Side-chain swaps in an antibody Fv against a DRTGG domain

Target, a DRTGG domain from Eubacteriales: MTVGQLIRKGLFGVLNSGNEDSVISNVFSCDLLSLAMTKDLNGCAWFTVIGNVNTIAVAAHTGASCVVLCEKVKPDADALLKAQEHNIALFVSDKPVFDSAAELYAITDV

Starting Fv, with heavy (HC) and light (LC) chains each numbered sequentially: VH: QITLKESGPTLVKPTQTLTLTCTVSGFSVADSILNWIRQPPGKALEWLGVIRDYDFKRYNAAFMSRLTITKDNSKNQVVLTMNNMDPVDTATYYCARDEWLGRDPDLLYWGQGTLVTVSS VL: DIQMTQSPSSLSASVGDRVTITCKASQDIYKELAWYQQKPGKAPKLLIYDATSLQTGVPDRFSGSGYGTDFTFTISSLQPEDIATYFCQQTSSLTLTFGQGTKLEIK

Modelled complex:
């Protein structure tokens, strides 16, 4: 599944489309930025409730395919701007982190 | 009951601006994915654009310089504005709901369409 | 943009015939393909989604198959009420694109 296909599915609200050709093959959930920063997140949709500019910086550093802000968290204005500038896909979900990740996982080919 | 209805002028002169309104019932436009699609007489469907939750929009590149799609949440409406109309823009214009939520896949719900003729 | 090439452009068949329509995508779209029926003066009606899944209330004589770039739509036994134009549509991209349509007539 690509970011563009996820946007099309309507599963999550779309704040920034990012690189629509990026492949999503796995999910990742973590609210501790210092730990998330140590991971290789290429091919991952990253589910978190932390919607600040540092989340976007970590996503860019780790190669995350997208970030999904759970619990209807709104990103800071600087975070949204940084997502736009660095072409980072940014979504929002009304659901908790686990439920959101499980929902995406169920529609991936696993 | 889910319904969509397109309304607006049926005749437009070349160079004028077309404004069409999609009025929906049975769901909230604020939480929905709504598309505008047109069909020239006897020809294939052409996707014009989409508007989503959080004011995300995407337009067909062929039309994006003269196309605007907006929501009016208070009236439960989506509005299409298309500048500089030409006779080749004569078509039936549809709004359609595109939502994956459970059992409503792809473009399941369409309006009846409105024919817009562009001529002198 | 993902181009959808549909064939044939028109087709004549008799009641009871098996009808097959094909659609080819210009790139891999996985299973992200829908089939629609459109009768004159009416909006399109969704028949098949995700390439193979039958929409609720659609007769089981309609079916879809395919994956990747090559897709097939089949009516197992043509009925008089199936006179319509049929379209494929890819849903893999934010820019939706449609096949040019197949006009189906009764012989």
């Amino acid at each position: 599944m690509t970011v563009g296909q996820l946007i099309r599915k309507g599963l999550f609200g779309v704040l920034n489309s990012g690189n629509e050709d990026s492949v999503i093959s796995n999910v990742f959930s973590c609210d501790l930025l210092s730990l998330a920063m140590t991971k290789d997140l290429n091919g991952c949709a990253w589910f978190t409730v932390i919607g600040n500019v540092n989340t976007i910086a970590v996503a860019a550093h780790t190669g995350a395919s997208c970030v999904v802000l759970c619990e209807k968290v709104k990103p800071d204005a600087d975070a949204l701007l940084k997502a736009q500038e660095h072409n980072i896909a940014l979504f929002v979900s009304d659901k908790p982190v686990f439920d959101s990740a499980a929902e995406l996982y169920a529609i991936t080919d696993v | 009951q889910i319904t969509l209805k397109e309304s607006g002028p049926t005749l437009v002169k070349p160079t004028q601006t077309l404004t069409l309104t999609c009025t929906v019932s049975g769901f909230s436009v604020a939480d929905s994915i709504l598309n505008w699609i047109r069909q020239p007489p006897g020809k294939a469907l052409e996707w014009l654009g989409v508007i989503r939750d959080y004011d995300f929009k995407r337009y067909n590149a062929a039309f994006m310089s003269r196309l605007t799609i907006t929501k009016d949440n208070s009236k439960n409406q989506v509005v299409l504005t298309m500048n500089n109309m030409d006779p080749v823009d004569t078509a039936t214009y549809y709004c359609a709901r595109d939502e994956w939520l459970g059992r409503d896949p792809d473009l399941l719900y369409w309006g009846q369409g409105t024919l817009v003729t562009v001529s002198s | 943009d993902i181009q959808m090439t549909q064939s044939p452009s028109s087709l004549s068949a008799s009641v009871g015939d098996r009808v097959t329509i094909t659609c080819k995508a210009s790139q891999d779209i996985y299973k992200e393909l829908a089939w629609y029926q459109q009768k004159p003066g009416k909006a399109p009606k969704l028949l098949i989604y995700d390439a193979t899944s039958l929409q609720t209330g659609v007769p089981d004589r309609f079916s879809g198959s395919g994956y990747g770039t090559d897709f097939t739509f089949t009516i197992s036994s043509l009925q008089p009420e199936d006179i319509a134009t049929y379209f494929c549509q890819q849903t893999s991209s934010l820019t939706l694109t449609f096949g040019q349509g197949t006009k189906l007539e009764i012989k």

Every structure and binding effect described here is a computational prediction, not a measurement.

Step 1. HC Asp53→Lys with LC Glu32→Tyr makes binding far less likely, by the model. In the starting design, HC Asp53 grazes target Gly13 and Val14, while LC Glu32 in CDR-L1 forms a salt bridge with target Lys9. The variant cannot be placed reliably. Losing the charge pair is a plausible cause, but the swaps are not separated. The starting design remains the baseline.

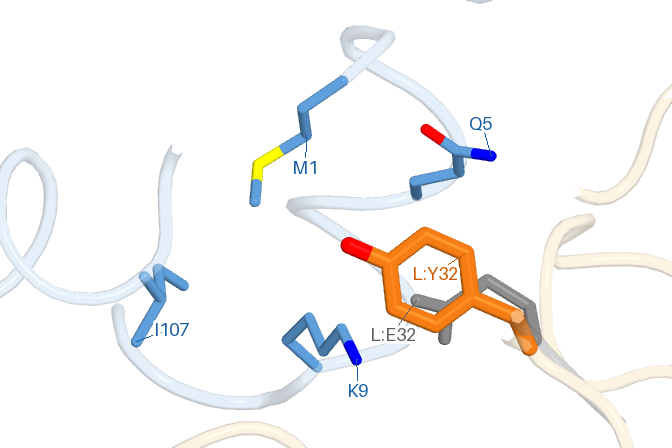
LC Glu32→Tyr overlaid on the earlier pose, with the old side chain gray, the new one orange, and target Met1, Gln5, Lys9 and Ile107 blue. Dashes in these pictures mark polar contacts in a single prediction; some don't hold up in repeat predictions, and the text doesn't count them.

Step 2. With HC Arg52→Gln, the model finds the design far more likely to bind, and it becomes the baseline. In CDR-H2, arginine hydrogen-bonds to the backbone of target Ile7 and Phe12 and rests against Val14; glutamine keeps only the Ile7 bond. Contacts with target Ser17 also lapse, but HC Ile33 now meets target Gly10, and HC Arg103 gains a backbone hydrogen bond to target Lys9 and a salt bridge with target Asp109. The shorter, neutral side chain may let CDR-H3 settle more favorably.

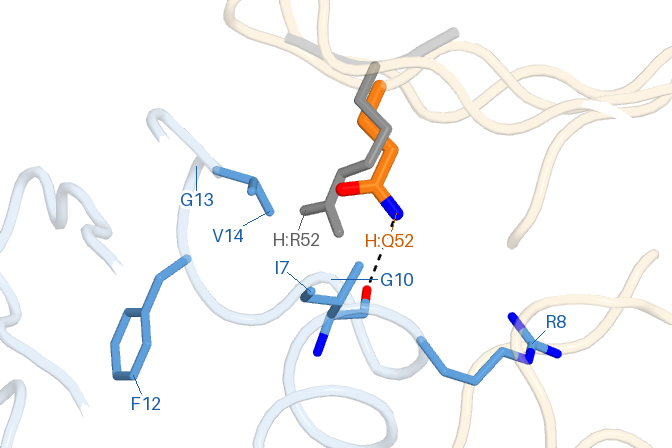
HC Arg52→Gln beside target Ile7, Phe12 and Val14.

Step 3. LC Ser92→Ala and LC Leu96→Arg leave the design far less likely to bind in the model, and neither is kept. Within CDR-L3, the serine only brushes target Gln5 and Arg8, whereas the leucine lies against Arg8. No dependable pose emerges, possibly because the new arginine brings a positive charge up to target Arg8.

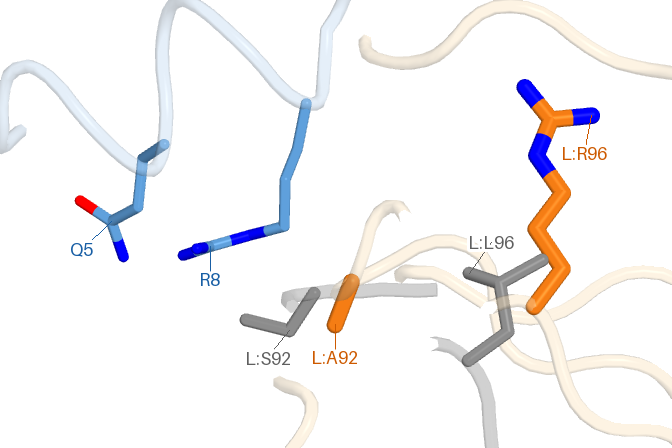
LC Ser92→Ala and LC Leu96→Arg with target Gln5 and Arg8.

Step 4. Pairing HC Arg103→Tyr with HC Pro105→Glu sharply lowers the predicted likelihood of binding, so the baseline stands. HC Arg103 engages target Lys9, Ile107 and Asp109. HC Pro105 nestles against target Arg8 and Lys9, its backbone hydrogen-bonded to Arg8. The new pose is uncertain, but tyrosine cannot keep the Asp109 salt bridge, and glutamate may fit poorly in a close-packed site.

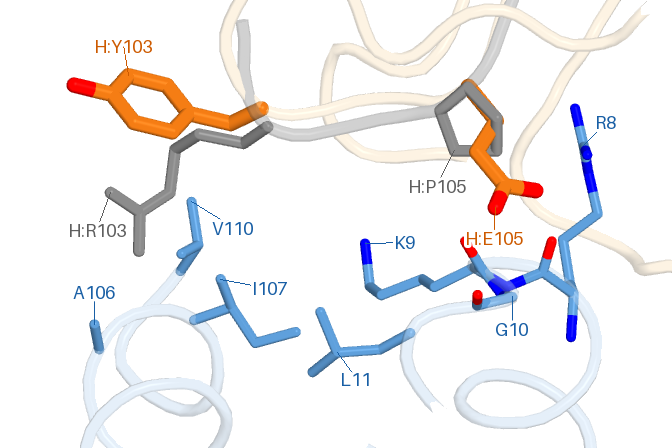
HC Arg103→Tyr and HC Pro105→Glu overlaid on the earlier pose, near target Arg8, Lys9 and Ile107.

Step 5. The model rates LC Tyr30→Glu plus LC Ser92→Asp far less likely to bind, and the pair is dropped. The tyrosine had leaned on target Val110, with the serine skimming target Gln5 and Arg8. Lost aromatic packing or the cost of desolvating added carboxylates could be responsible, though there is no trustworthy pose to inspect.

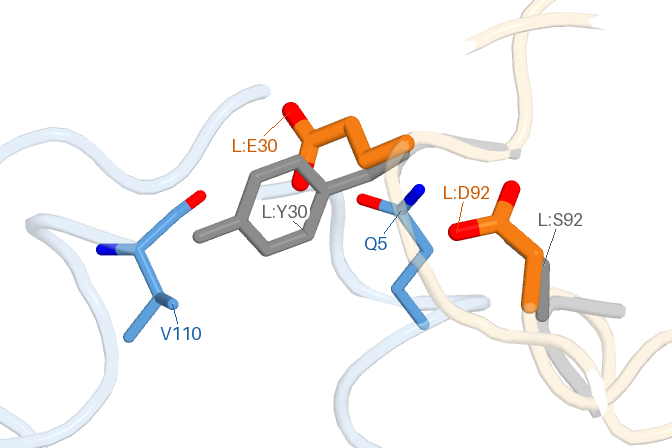
LC Ser92→Asp and LC Tyr30→Glu overlaid on the earlier pose, near target Gln5 and Val110.

Step 6. After HC Trp100→Lys and HC Pro105→Glu, binding is predicted to be far less likely, and the baseline is unchanged. Tryptophan's packing against target Lys9 gives way to a lysine contact with target Gly10, and HC Glu105 finds no lasting partner. HC Leu101 and LC Thr91 gain contacts, but HC Arg103 loses its bonds to target Lys9 and Asp109, and HC Asp104 loses its salt bridge with target Lys9. Together the swaps appear to unsettle CDR-H3.

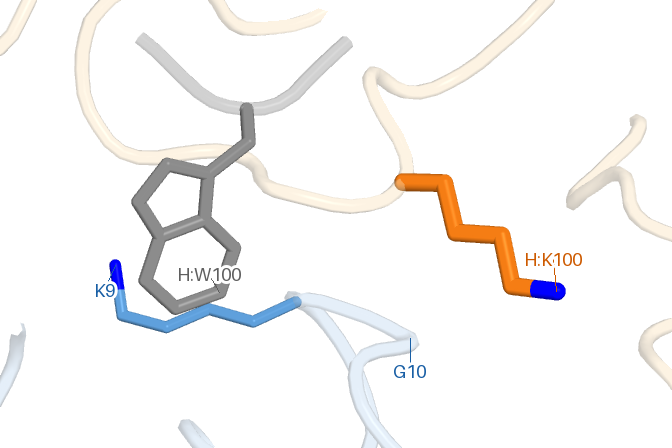
HC Trp100→Lys near target Lys9 and Gly10, with the old binder overlaid on the new pose.

Step 7. HC Phe56→Ser with LC Tyr30→Glu is far less likely to bind, by the model, and is set aside. The phenylalanine covers target Ile7 and Val14, a nonpolar patch that a small, polar serine would probably leave exposed. The tyrosine ring against target Val110 goes too, and the model settles on no clear arrangement.

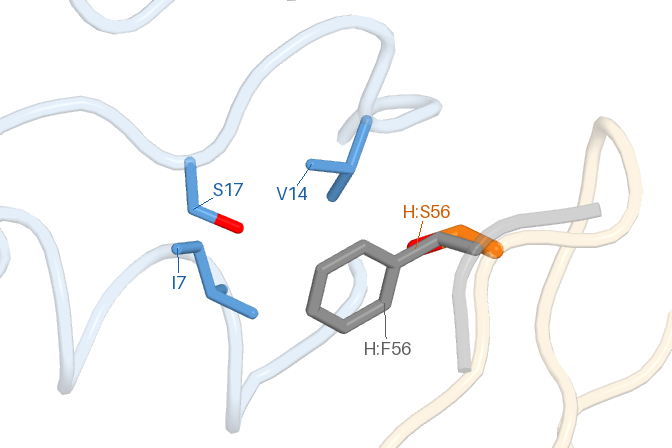
HC Phe56→Ser with target Ile7, Val14 and Ser17.

Step 8. HC Asp53→Arg and HC Pro105→Val make predicted binding more likely, and both enter the baseline. Where aspartate hardly reached target Gly13, arginine hydrogen-bonds to the backbone of target Gly10 and Leu11 and lies along Phe12. Valine preserves proline's contacts with target Arg8 and Lys9, and LC Ser92 gains a hydrogen bond to target Gln5. A long hydrogen-bond donor plausibly suits the target loop's carbonyls, although neither swap is tested alone.

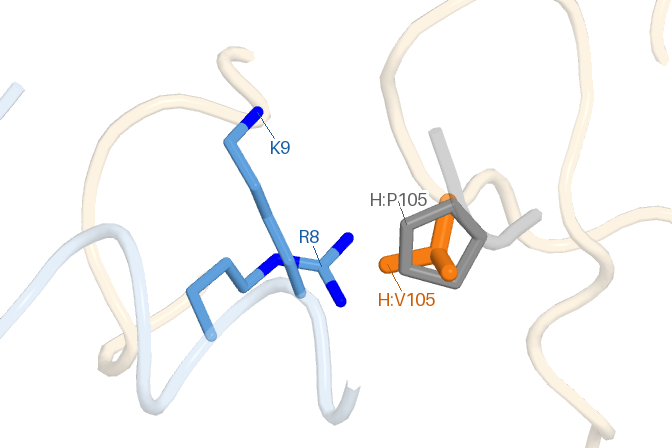
HC Pro105→Val beside target Arg8 and Lys9.

Step 9. LC Thr52→Ser leaves the modelled chance of binding about the same and is not retained. Neither side chain at this CDR-L2 position makes a persistent contact with the target, which probably explains the indifference.

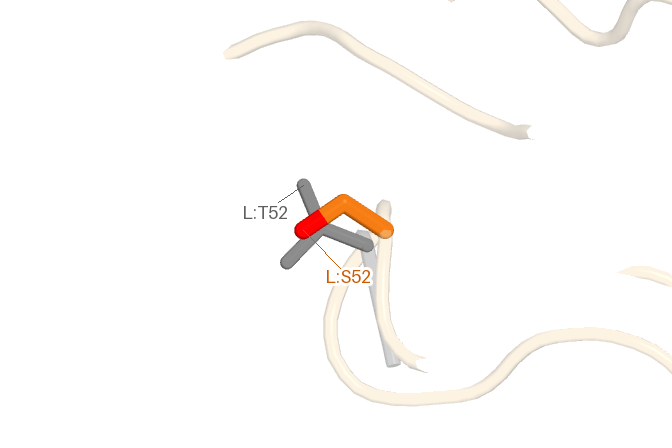
LC Thr52→Ser, with no target residue near enough to draw.

Step 10. With HC Asp104→Tyr and LC Leu94→Asp, the design is less likely to bind according to the model, and the baseline holds. A salt bridge from HC Asp104 to target Lys9 dwindles to a glancing contact. At LC position 94, packing against target Ile7 and Arg8 is replaced by a negative charge near target Glu20. Backbone hydrogen bonds from HC Arg103 and HC Val105 also disappear. Lost attraction and added repulsion may both contribute.

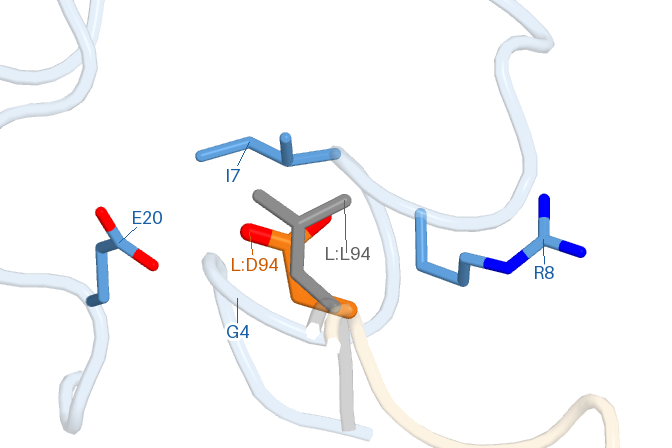
LC Leu94→Asp among target Gly4, Ile7, Arg8 and Glu20.

Step 11. HC Asp98→Ser alone makes binding far less likely in the model and is discarded. The CDR-H3 aspartate forms a salt bridge with target Arg8; serine holds no stable contact, and the Fv adopts a different pose. This isolated swap suggests that the charge pair anchors the binder's orientation.

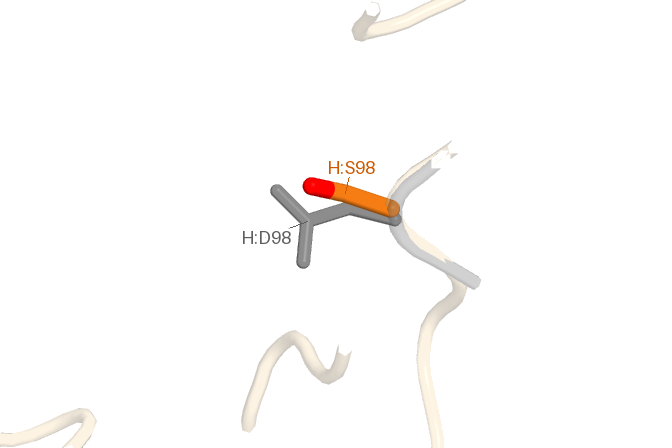
HC Asp98→Ser, with the old binder overlaid on the new pose and no target residue near enough to draw.

Step 12. Combining HC Phe56→Arg and LC Glu32→Leu gives a design computed to be far less likely to bind, so the baseline stays. One swap puts a charge where a ring covered target Ile7 and Val14, and the other removes an acid paired with target Lys9. Either mismatch could explain why the pose is unresolved.

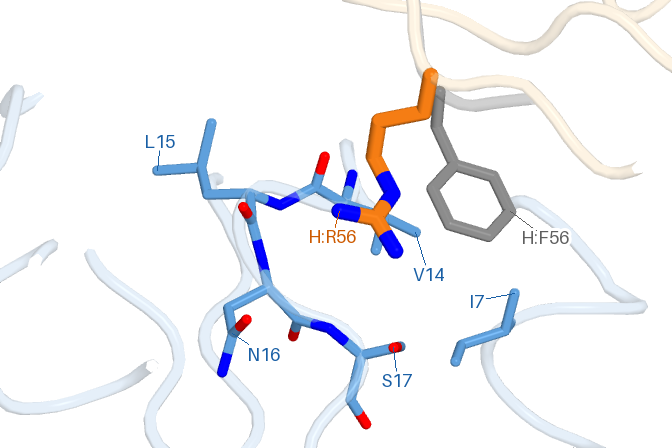
HC Phe56→Arg overlaid on the earlier pose, near target Ile7, Val14 and Ser17.

Step 13. For HC Arg53→Gly with HC Phe56→Leu, the predicted likelihood of binding falls steeply, and neither is carried forward. Glycine has no side chain to reach the backbone of target Gly10 and Leu11, and may loosen CDR-H2. Leucine remains nonpolar but offers target Ile7 and Val14 less surface. No reliable complex results, and each swap's share is unknown.

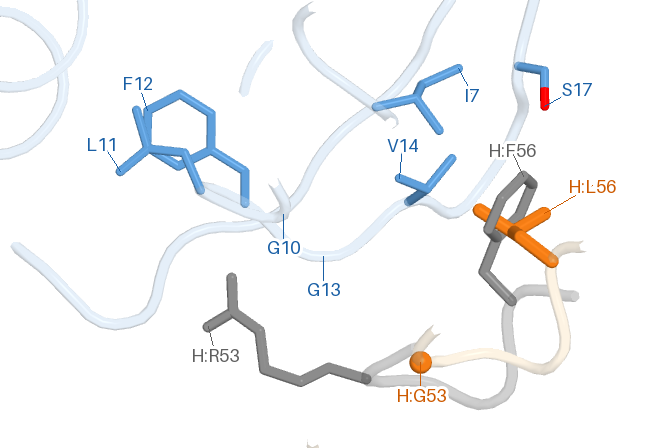
HC Phe56→Leu and HC Arg53→Gly with target Ile7, Gly10, Leu11, Phe12 and Val14.

Step 14. LC Ser93→Arg plus LC Leu94→Tyr is more likely to bind, by the model, and becomes the baseline. Serine scarcely met target Arg8, whereas arginine rests on target Gly4 and forms salt bridges with target Glu20 and Asp21. Tyrosine maintains the packing against target Ile7 and Arg8. Hydrogen bonds appear from HC Arg58 to target Ser17 and from LC Thr91 to target Arg8, while target Gln5 trades its bond with LC Ser92 for packing with LC Tyr30. Charge complementarity with the acidic loop is a reasonable explanation, but the gain belongs to the pair.

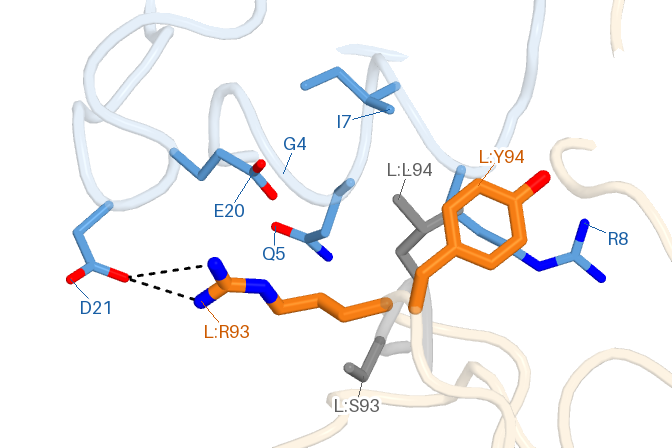
LC Ser93→Arg and LC Leu94→Tyr with target Gly4, Ile7, Arg8, Glu20 and Asp21.

Step 15. The model finds LC Tyr30→Met about as likely to bind as the baseline, which is kept. Tyrosine sits against target Gln5, while methionine only grazes target Gln5 and Asp109. LC Ser92 regains its hydrogen bond to target Gln5 as LC Arg93 loses its bridge to target Glu20, changes that may offset each other.

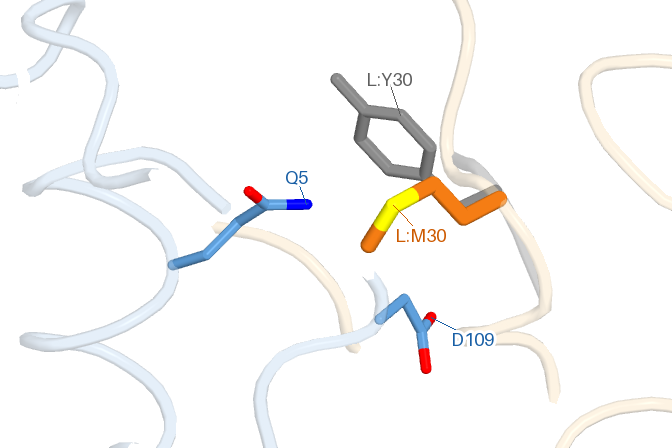
LC Tyr30→Met near target Gln5 and Asp109.

Step 16. LC Ser92→Leu makes little difference to the predicted likelihood of binding and is not adopted. Leucine turns serine's marginal contact with target Gln5 into packing. In exchange, LC Tyr30 and LC Glu32 release that residue, and LC Glu32 loses its salt bridge with target Lys9. Contacts seem to be redistributed without net benefit.

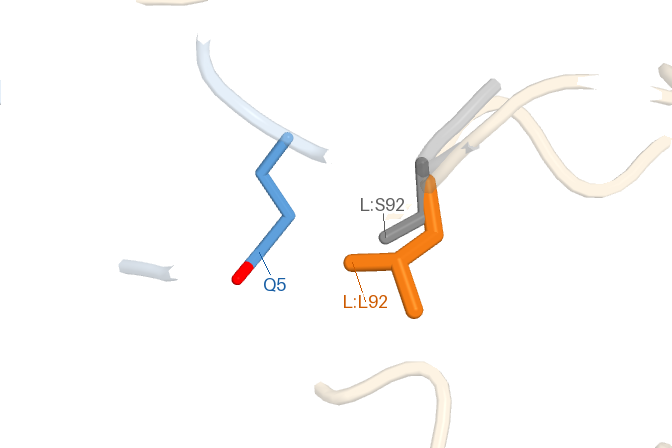
LC Ser92→Leu beside target Gln5.

Step 17. With LC Ser92→Phe, binding is about equally likely in the model, and serine stays. The ring also lies against target Gln5, while LC Tyr30 and LC Glu32 lose their contacts there and LC Arg93 leaves target Gly4. The position apparently accepts bulk, but at its neighbors' expense.

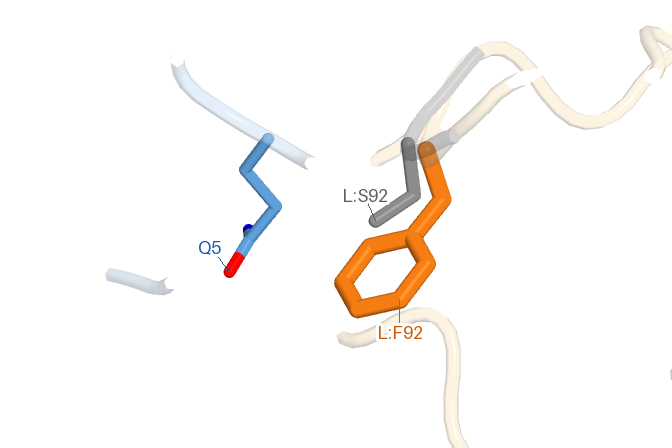
LC Ser92→Phe beside target Gln5.

Step 18. HC Val105→Asp is less likely to bind, by the model, and valine is retained. Aspartate replaces packing against target Arg8 and Lys9 with a backbone hydrogen bond to the former and a salt bridge to the latter. However, HC Trp100 and HC Arg103 lose contacts with target Lys9, and HC Arg103 comes away from target Ile107. The new charge pair seems not to repay this disruption, consistent with both glutamate-containing variants at this position.

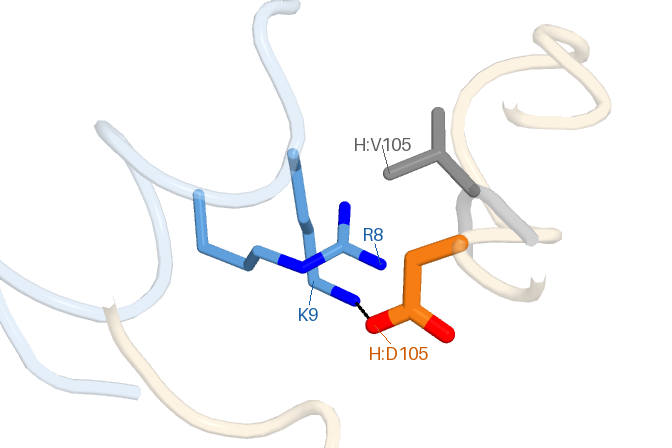
HC Val105→Asp with target Arg8 and Lys9.

The best design overall is that of step 14, carrying HC Arg52→Gln, HC Asp53→Arg, HC Pro105→Val, LC Ser93→Arg and LC Leu94→Tyr. It is predicted to be far more likely to bind than the starting Fv, and its interface is modelled with confidence.

Final Fv: VH: QITLKESGPTLVKPTQTLTLTCTVSGFSVADSILNWIRQPPGKALEWLGVIQRYDFKRYNAAFMSRLTITKDNSKNQVVLTMNNMDPVDTATYYCARDEWLGRDVDLLYWGQGTLVTVSS VL: DIQMTQSPSSLSASVGDRVTITCKASQDIYKELAWYQQKPGKAPKLLIYDATSLQTGVPDRFSGSGYGTDFTFTISSLQPEDIATYFCQQTSRYTLTFGQGTKLEIK

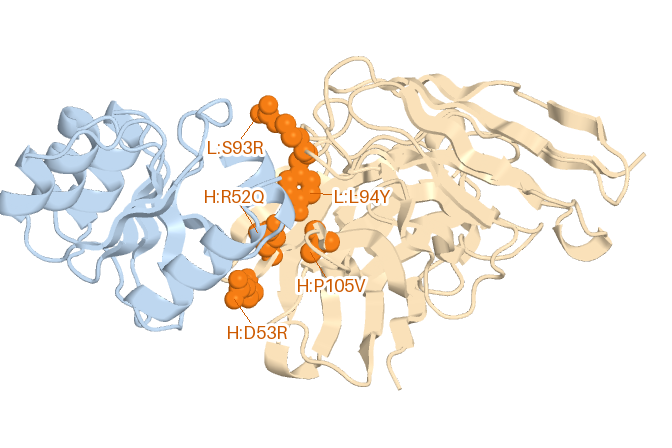
The whole final complex, with the target pale blue, the binder pale orange and side chains that differ from the start as orange spheres.

The predictions favor a binder that surrounds the target's helical Arg8 and Lys9 with both acids and packing groups. HC Asp98 opposite target Arg8 has the clearest support. HC Asp104 and LC Glu32 pair with target Lys9, and HC Trp100, HC Val105, LC Tyr94 and LC Leu96 supply nonpolar surface. In CDR-H2, the favored set is glutamine at HC 52, a long donor to the target backbone at HC 53, and an aromatic ring at HC 56 over target Ile7 and Val14. Arginines suit the target's acidic loops, with HC Arg58 and LC Arg93 facing target Glu20, the latter also Asp21, and HC Arg103 facing target Asp109.

The model disfavors removing the acid at HC 98, adding one at HC 105, or keeping arginine at HC 52. Paired swaps also argue, less directly, against an acid at LC 94, a positive charge at LC 96 and loss of the ring at HC 56.